User: The target is a phosphohydrolase from Flavobacteriales.

Target sequence: MKFSAAKTYILRMLKRELPPNLHYHGLHHTWDVFNSAKIIAKKEGLNDTKTKLLLTATLYHDSGYILTYSDNETVAIGLVEDILPSFGYDPAQIEIISNIILSTKKGVEPKNKLEFIMSDADHDYFGRSDYHVIADSLQRELTEYNIPMTEKQWTETQLDYLENQHRYYTQSSIDMREEKKNKNIQELKNKLLKL

Starting minibinder: DDDDDDEDVDTLIEKLLKRFAGDPEIQRKLRKLQKEYRRNGGDNSELYKIGYSTLQLLYGGIDLDDEDIEDIRNFREKLFDN

Modelled complex:
Amino acid sequence: MKFSAAKTYILRMLKRELPPNLHYHGLHHTWDVFNSAKIIAKKEGLNDTKTKLLLTATLYHDSGYILTYSDNETVAIGLVEDILPSFGYDPAQIEIISNIILSTKKGVEPKNKLEFIMSDADHDYFGRSDYHVIADSLQRELTEYNIPMTEKQWTETQLDYLENQHRYYTQSSIDMREEKKNKNIQELKNKLLKL
Amino acid sequence: DDDDDDEDVDTLIEKLLKRFAGDPEIQRKLRKLQKEYRRNGGDNSELYKIGYSTLQLLYGGIDLDDEDIEDIRNFREKLFDN
């Protein structure tokens, strides 16, 4: 695996080709997920090969937004299959990366340690102090893509996702993020009472 | 400096101004953020809005090394943890 070359290639493509109205799913989100996955993978004791597979998946996971907002994961998997062979990734490695990307799709549950770390990295901000400003960027993006919500509807959507749909899978992410995630939930509940 | 974790937001902005000296748009955003911070302090909504748009620009690089990412992460943590 020529990991550094594959990384540089996709980051250049994302910077050049991602739509500018992706307030949430921009290059900054790719970097955030990449860095979060790197930290969690280290704390979980992932070996070098598995870490490279995971980090490749983080870099490519939102590449489908170049072409489509809906079902972007299918497009991202197509890009992985088209691009990664030229960087020395074999078919088994590409299948692992594709399954990690597929696990980020709504309604698909992560099934193994790499997919657990990917899910926790993709939702790392749920347990951080920058949660609200990031969530606001997602609301703006959804509005740009014809899914507008009132402040009350958006607050209710966030609470439903945080309380009923999301969990951290790794003990590392639970230890780092669960307490602040609960504080963020309480802040949203308090906000909802005033709406 | 191994204990930079205690640096305030203003000091971290100065650090980023030096790291990104060759990027005029980043310079303008960081200076706007610094002005907001010095005028009104932490824990204000305008600071957080400017801060997040600045983070989006900082993460606009494709050749960010580990030190860049660490400096950006420390800035994010200090900015929003007031």
């Amino acid at each position: 695996m020529k990991f550094s070359a594959a990384k540089t290639y996709i980051l250049r493509m994302l910077k050049r080709e991602l739509p500018p109205n992706l307030h949430y799913h921009g290059l900054h989100h790719t970097w955030d997920v990449f860095n979060s996955a790197k930290i969690i993978a280290k704390k979980e004791g992932l070996n070098d090969t598995k870490t490279k597979l995971l980090l490749t998946a983080t870099l490519y996971h939102d590449s489908g937004y170049i072409l489509t907002y809906s079902d972007n994961e299918t497009v991202a998997i197509g890009l992985v299959e088209d691009i990664l062979p030229s960087f020395g990734y074999d078919p088994a490695q590409i299948e692992i990366i594709s399954n990690i990307i597929l696990s980020t799709k709504k309604g698909v549950e992560p099934k193994n340690k790499l997919e657990f770390i990917m899910s926790d990295a993709d939702h790392d901000y749920f347990g951080r102090s920058d949660y609200h400003v990031i969530a606001d960027s997602l609301q703006r993006e959804l509005t740009e893509y014809n899914i507008p919500m009132t402040e009350k509807q958006w607050t209710e959507t966030q609470l439903d996702y945080l309380e009923n749909q999301h969990r951290y899978y790794t003990q590392s992410s639970i230890d780092m993020r669960e307490e602040k995630k609960n504080k963020n939930i309480q802040e949203l509940k308090n906000k909802l009472l005033k709406l | 400096d191994d204990d930079d974790d205690d640096e305030d937001v203003d000091t971290l902005i100065e650090k980023l101004l030096k790291r990104f000296a060759g990027d005029p748009e980043i310079q303008r955003k960081l200076r706007k953020l610094q002005k907001e911070y010095r005028r009104n302090g932490g824990d204000n909504s305008e600071l957080y809005k400017i801060g997040y748009s600045t983070l989006q620009l900082l993460y606009g690089g494709i050749d960010l090394d580990d030190e860049d990412i660490e400096d950006i992460r420390n800035f994010r943590e200090k900015l929003f943890d007031n």

All structures and binding effects discussed here are computed predictions, not laboratory measurements.

Should I expect p.Gln56Ile + p.Phe80Lys in the binder to leave binding intact, or change it?

Advisor: Expect a large change for the worse. In the parent, binder Gln56 on helix 3 hydrogen-bonds to the backbone of target His23 and rests against His28, while binder Phe80 on helix 4 covers target Ser129, Asp130 and Val133. The variant cannot be placed reliably. Isoleucine cannot make that hydrogen bond and lysine has no flat ring, so either mutation could be responsible.

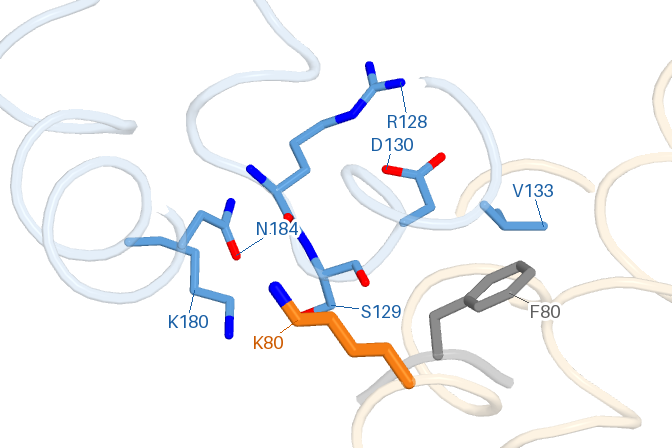
Binder p.Phe80Lys laid onto the parent's pose, with the old side chain gray, the new one orange and target residues, including Ser129, Asp130 and Val133, blue. Dashes in these pictures mark polar contacts in a single prediction; only those that persist from model to model count as bonds in the text.

User: Characterise the binding outcome of p.Gln56Phe + p.Phe80Tyr + p.Asp81Glu.

Advisor: Predicted binding is severely impaired. Binder position 56 again loses the amide that reaches target His23, the ring at 80 gains a hydroxyl, and the acid at 81, which hydrogen-bonds to target Ser129, grows longer. No dependable complex emerges, so keeping a ring at 80 is not enough in this combination.

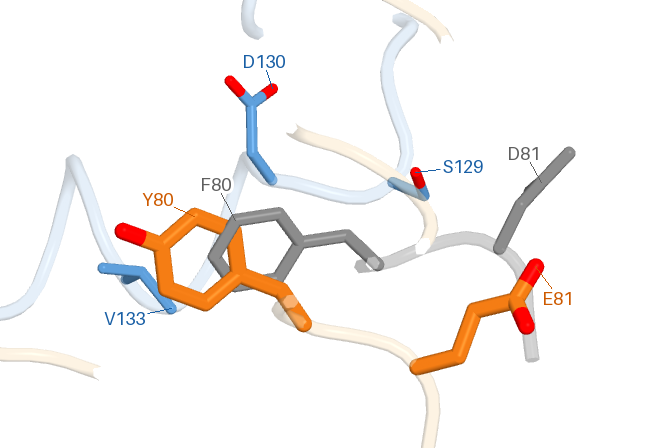
Binder p.Phe80Tyr + p.Asp81Glu with target Ser129, Asp130 and Val133.

User: Would p.Asp66Asn + p.Phe80Ile bind any differently from the parent?

Advisor: Yes, far more weakly, by prediction. Binder Asp66 forms a salt bridge with target Lys38, which neutral asparagine cannot keep, and branched isoleucine may fit poorly where binder Phe80 lies. The variant's position is too uncertain to separate these possibilities.

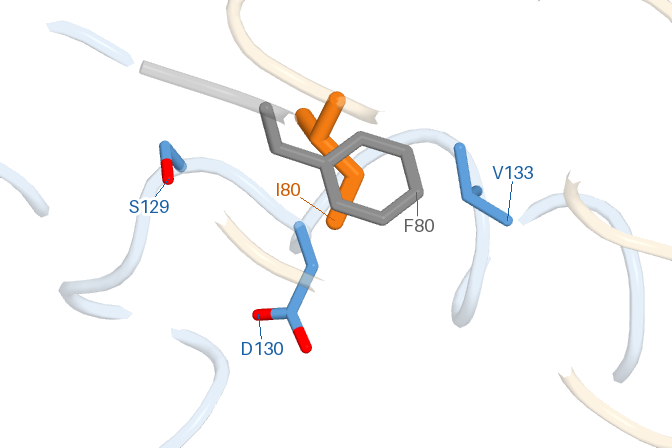
Binder p.Phe80Ile with target Ser129, Asp130 and Val133.

User: Verdict on p.Gly60Asn + p.Ile69Val?

Advisor: Predicted to be beneficial, so this becomes the parent. Binder Asn60 keeps glycine's backbone hydrogen bond to target Lys15. The smaller binder Val69 stays against target Trp31, a suitable partner for a nonpolar side chain, but no longer reaches Asn35.

Elsewhere, binder Phe80 gains a backbone hydrogen bond to target Ser129, while the binder's loop residues Gly61, Ile62 and Leu64 give up contacts with target Trp31 and Leu11. This mixed exchange does not clearly explain the gain, and neither mutation can be credited alone.

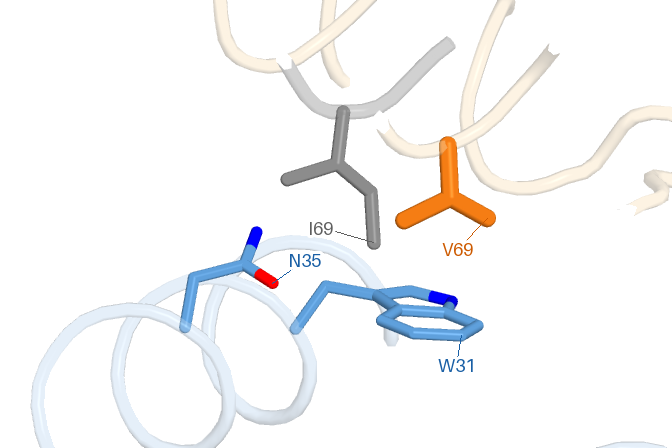
Binder p.Ile69Val with target Trp31 and Asn35.

User: Compare p.Gln56Leu + p.Tyr59Phe + p.Phe80His with the parent: which binds more tightly?

Advisor: The parent does, by a wide predicted margin. Its Gln56 hydrogen-bonds to target His23 and His28, its Tyr59 lies against target His28 and Trp31, and its Phe80 meets target Ser129 and Asp130. The variant has no trustworthy placement. Stripping polar groups from helix 3 may hurt, as may the smaller, more polar ring at 80.

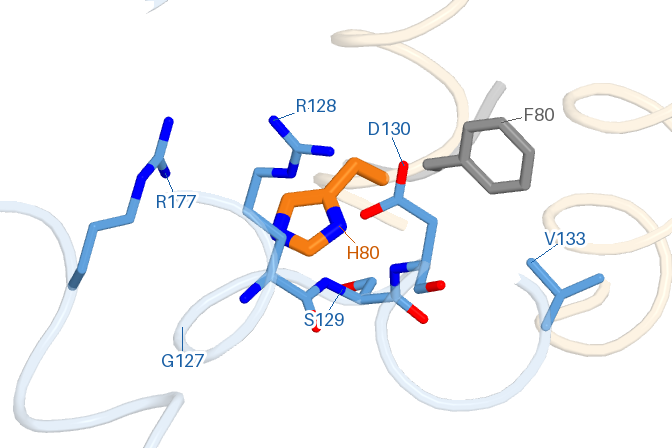
Binder p.Phe80His laid onto the parent's pose, with target residues including Ser129, Asp130 and Val133.

User: In your opinion, does p.Asp66Ser + p.Glu77Arg push affinity up or down?

Advisor: Down, and sharply, in the prediction. In this parent, binder Asp66 only grazes target Lys7, and binder Glu77 only grazes target Ile39. Neither replacement holds a steady contact, and the binder shifts on the target. Such light contacts hardly explain the drop, though making helix 4 less negative might matter.

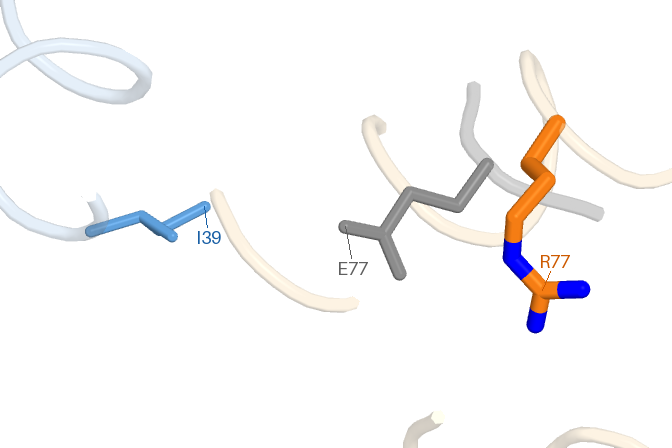
Binder p.Glu77Arg with target Ile39.

User: Should I expect p.Tyr48Glu + p.Glu77Gly to preserve binding, or change it?

Advisor: Expect a change for the worse. Binder Tyr48 brushes target Ser129 and Val133, whereas glutamate brushes only Val133, and binder Gly77 loses touch with target Ile39. Hydrogen bonds from binder Tyr52 to target Ser137 and from the binder's Phe80 backbone to target Ser129 disappear. Binder Asp63 gains a salt bridge to target Arg12, and binder Asp81 a hydrogen bond to target Ser129, apparently without compensating.

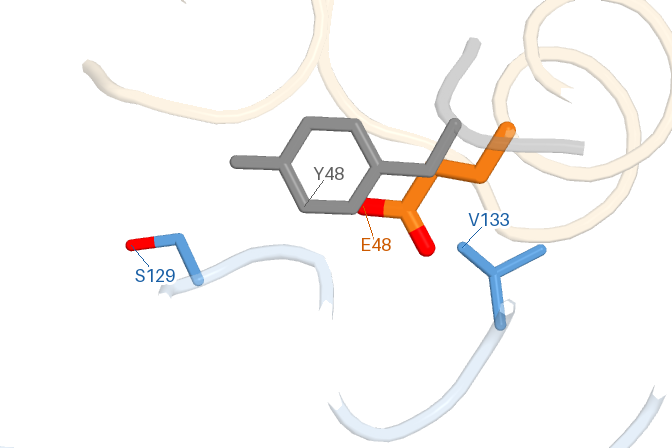
Binder p.Tyr48Glu with target Ser129 and Val133.

User: Characterise the outcome of p.Lys49Met + p.Asn60Pro.

Advisor: Greatly impaired binding is predicted. Binder Lys49 is only marginally in contact with target Val133, while the backbone of binder Asn60 hydrogen-bonds to target Lys15. The variant finds no convincing arrangement. Proline could distort the end of helix 3, although this step does not isolate it.

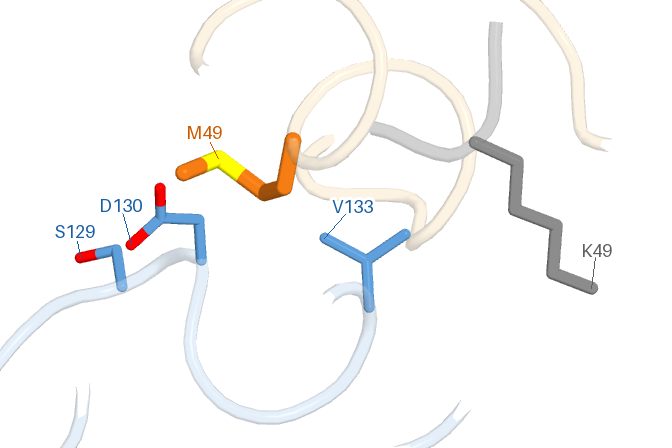
Binder p.Lys49Met laid onto the parent's pose, with target Ser129, Asp130 and Val133.

User: Would p.Tyr59Glu + p.Phe80Met bind any differently?

Advisor: Yes, it is predicted to bind much more weakly. The binder gives up the ring lying against target His28 and Trp31 and the ring over target Asp130, and its placement becomes unreliable. Charged glutamate and flexible methionine may be poor substitutes for broad, rigid surfaces.

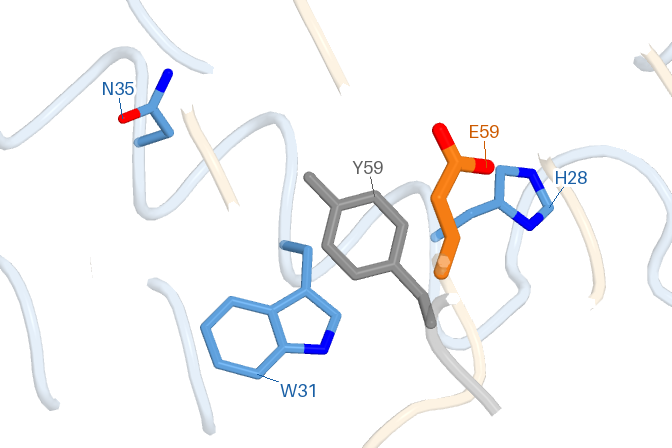
Binder p.Tyr59Glu with target His28, Trp31 and Asn35.

User: Verdict on p.Val69Tyr + p.Asp81Tyr?

Advisor: Strongly detrimental, as modelled. Binder Val69 nestles against target Trp31, while binder Asp81 just skims target Ser129. Tyrosine may be too bulky for a spot that accommodates valine or isoleucine, but with no credible complex to inspect, the mutation at 81 remains a suspect too.

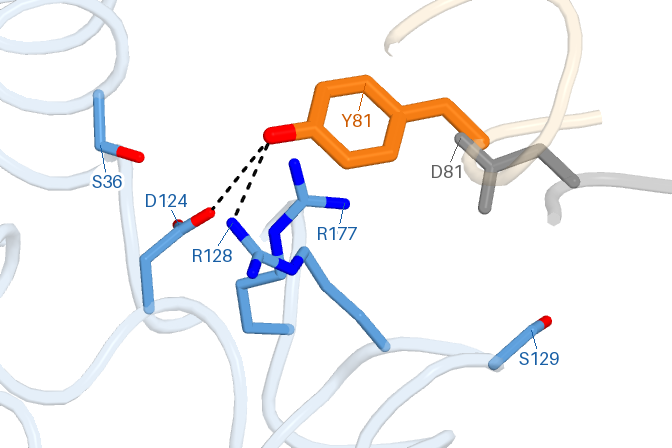
Binder p.Asp81Tyr with target residues including Arg128, Ser129 and Arg177.

User: Which binds more tightly, p.Tyr59Phe + p.Glu77Asn or the parent?

Advisor: The parent is predicted to, by far. Phenylalanine keeps the ring that binder Tyr59 sets against target His28 and Trp31, and binder Glu77 scarcely reaches target Ile39, yet the variant cannot be positioned with confidence. The hydroxyl or the negative charge may matter in a way the contacts do not reveal.

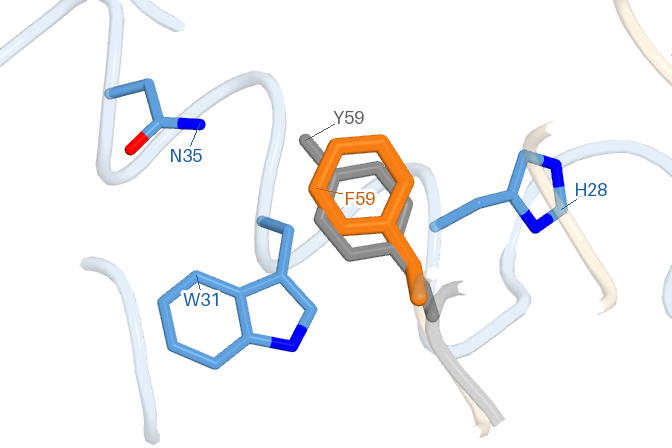
Binder p.Tyr59Phe laid onto the parent's pose, with target His28, Trp31 and Asn35.

User: Does p.Val69Gln + p.Arg76Trp + p.Asp81Thr move affinity up or down?

Advisor: Down, according to the prediction. Binder Arg76 forms salt bridges with target Asp32 and Asp130, though it sits near the like-charged target Arg128. Tryptophan gives up those bridges, instead hydrogen-bonding to and leaning on Asp130. Binder Gln69 still meets target Trp31, and binder Thr81 loses the faint contact with target Ser129. Lost charge pairing or a polar group against Trp31 could each contribute.

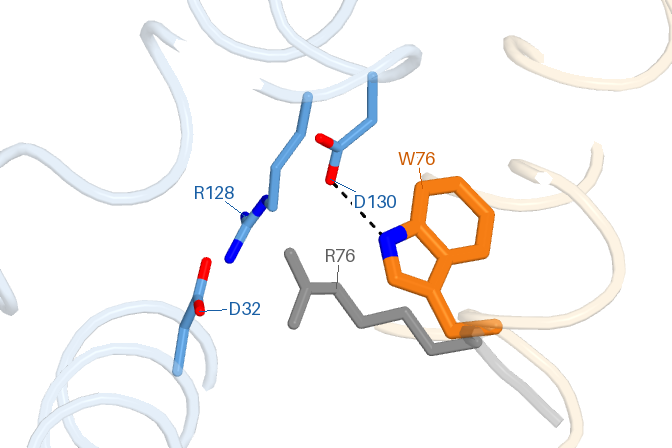
Binder p.Arg76Trp with target Asp32, Arg128 and Asp130.

User: Should I expect p.Asn60Gln + p.Ile62Leu + p.Glu77Gly to leave binding intact?

Advisor: No, expect it to worsen greatly. Binder Asn60 and Ile62 both engage target Lys15, by a backbone hydrogen bond and by packing respectively, and binder Glu77 lightly touches target Ile39. The variant has no reliable binding geometry. Even conservative changes might disturb the turn beside Lys15, and glycine might loosen helix 4.

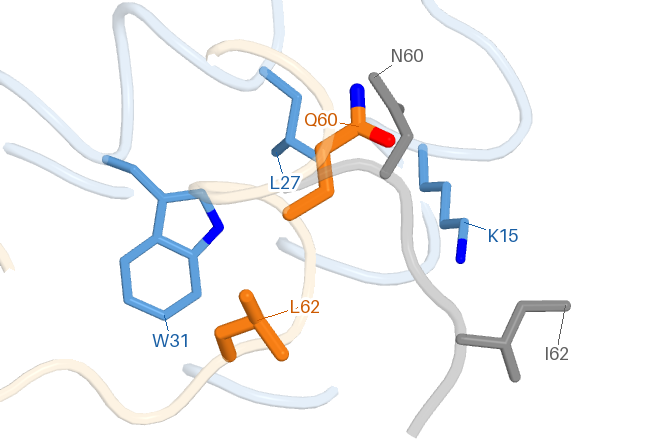
Binder p.Asn60Gln + p.Ile62Leu with target Lys15, Leu27 and Trp31.

User: How would you characterise p.Tyr52Phe + p.Asn60Leu + p.Arg76Leu?

Advisor: Computed binding is heavily impaired. Binder Tyr52 sits against target Val133 and Ile134 and hydrogen-bonds to His28 and Ser137, bonds that phenylalanine's side chain cannot make. The leucines replace binder Asn60, beside target Lys15, and binder Arg76, which pairs with target Asp32 and Asp130. No convincing complex remains, plausibly because so much polar chemistry goes at once.

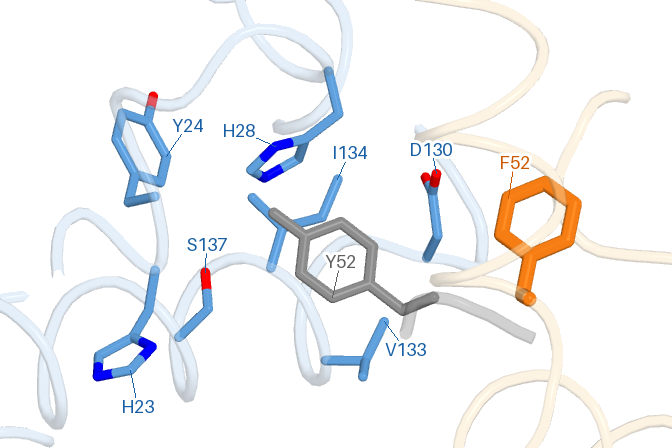
Binder p.Tyr52Phe laid onto the parent's pose, with target residues including His28, Val133, Ile134 and Ser137.

User: Would p.Asp5Glu + p.Arg73Tyr bind any differently from the parent?

Advisor: Yes, more strongly in the prediction, and both mutations are carried forward. Binder position 5 has no lasting target contact before or after. Binder Tyr73 rests on target Asn35, as arginine does in the parent. A rigid, neutral ring may suit that surface better, but the contact partner is unchanged and neither mutation is tested alone.

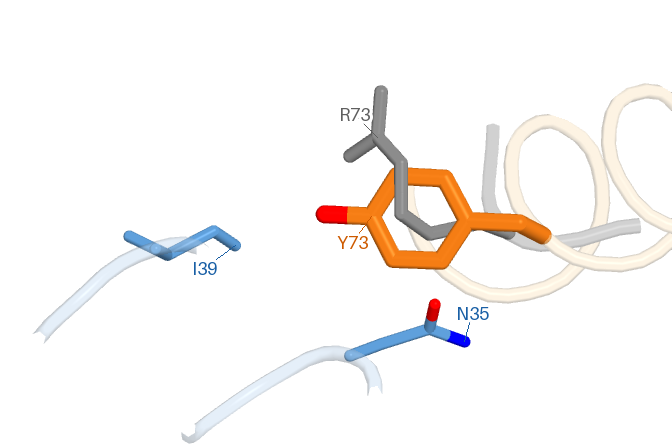
Binder p.Arg73Tyr with target Asn35 and Ile39.

User: Verdict on p.Tyr73Gln + p.Phe80Ile?

Advisor: Highly detrimental to predicted binding. Binder Gln73 keeps the contact with target Asn35. Binder Ile80 keeps phenylalanine's contact with target Asp130, adding packing against Arg128 and a backbone hydrogen bond to Ser129, and binder Tyr48 now reaches Asp130 too. The contacts do not explain the loss: touching more of the target need not make a better design.

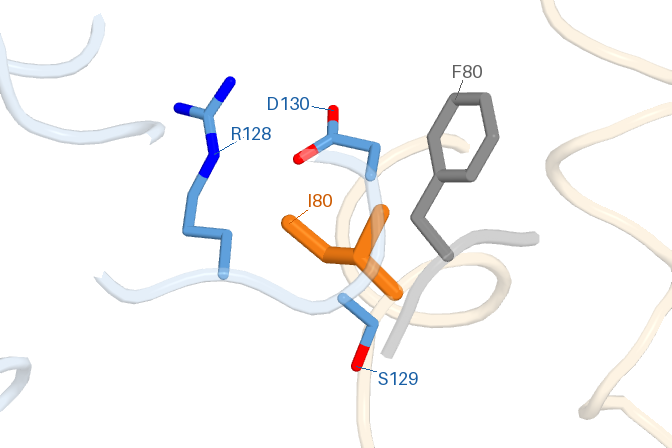
Binder p.Phe80Ile with target Arg128, Ser129 and Asp130.

User: Compare p.Ser53Gln + p.Ile62Ala + p.Leu64Ile with the parent: which binds more tightly?

Advisor: The variant is predicted to, and it becomes the parent. Binder positions 53 and 64 make no consistent target contact in either design, and binder Ala62 grazes target Lys15 just as isoleucine does. The benefit may be indirect, perhaps through the shape of helix 3 or the following loop.

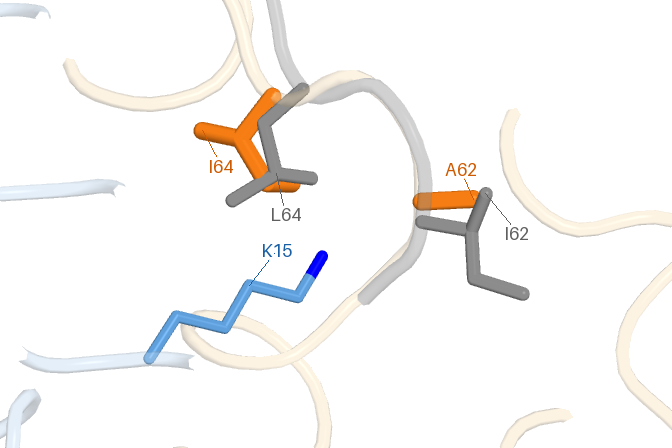
Binder p.Ile62Ala + p.Leu64Ile with target Lys15.

User: What is your view of p.Leu47Gln + p.Tyr73Gln + p.Arg76Gln: affinity up or down?

Advisor: Neither, it seems from the prediction, so the parent stays. Binder position 47 has no steady target contact either way. Binder Gln73 keeps target Asn35 but loses Ile39, which tyrosine reaches in this parent. Binder Gln76 trades a salt bridge with target Asp32 for a hydrogen bond to Asp130, and binder Gln56 loses its hydrogen bond to target His28. Relief of repulsion from target Arg128 may offset the losses.

Since p.Tyr73Gln is tolerated here, p.Phe80Ile looks the likelier cause of the drop when they are paired, although the backgrounds differ.

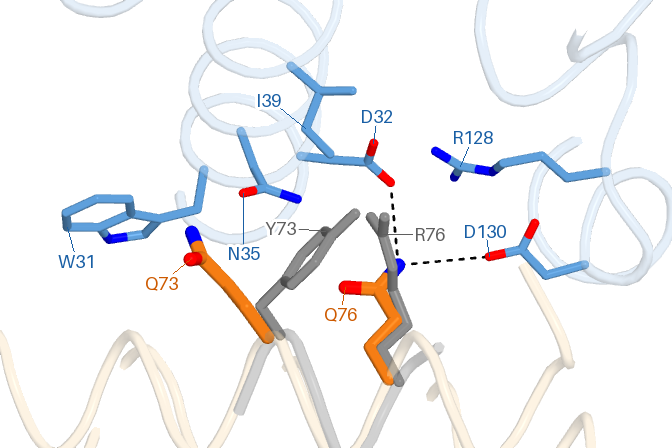
Binder p.Arg76Gln + p.Tyr73Gln with target residues including Asp32, Asn35, Ile39, Arg128 and Asp130.

User: Which design is best overall?

Advisor: The one carrying p.Asp5Glu + p.Ser53Gln + p.Gly60Asn + p.Ile62Ala + p.Leu64Ile + p.Ile69Val + p.Arg73Tyr. It is predicted to bind far better than the start, with a confidently modelled interface.

Its sequence: DDDDEDEDVDTLIEKLLKRFAGDPEIQRKLRKLQKEYRRNGGDNSELYKIGYQTLQLLYNGADIDDEDVEDIYNFREKLFDN

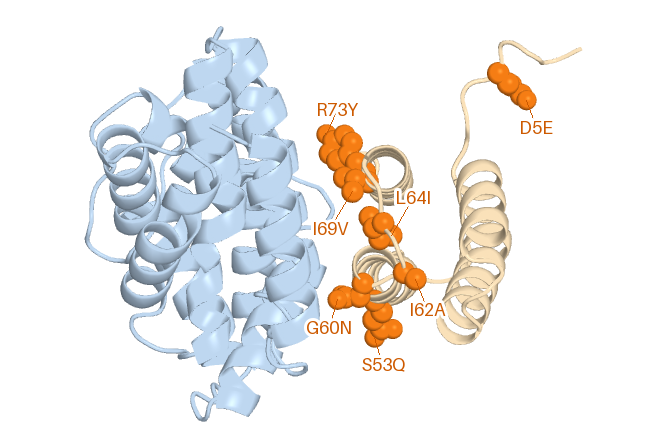
The whole final complex, with the target pale blue, the binder pale orange and side chains that differ from the start as orange spheres.

User: What does this target want from a binder?

Advisor: Every step combines mutations, so single-position preferences are inferences. On binder helix 3, the predictions favor side chains that combine packing surface with polar groups: Tyr52 reaching target His28, Val133, Ile134 and Ser137, Gln56 hydrogen-bonding to target His23 and His28, and Tyr59 against target His28 and Trp31.

On binder helix 4, they favor an acid at 66 near target Lys7, a compact nonpolar residue at 69 against target Trp31, and phenylalanine at 80 beside target Ser129 and Asp130. Binder Tyr73 covers target Asn35 and Ile39, and binder Arg76 pairs with target Asp32, though a variant with glutamine at both fares about as well. Around the connecting loop, the favored binder has Asn60, Ala62 and Ile64, with its Gly61 backbone hydrogen-bonding to target Lys15.

The predictions argue against replacing binder Phe80, making Gln56 hydrophobic, removing the hydroxyl of Tyr52 or Tyr59, or putting proline, glutamine or leucine at 60. They also disfavor giving up binder Asp66 or Glu77, even where those residues scarcely touch the target.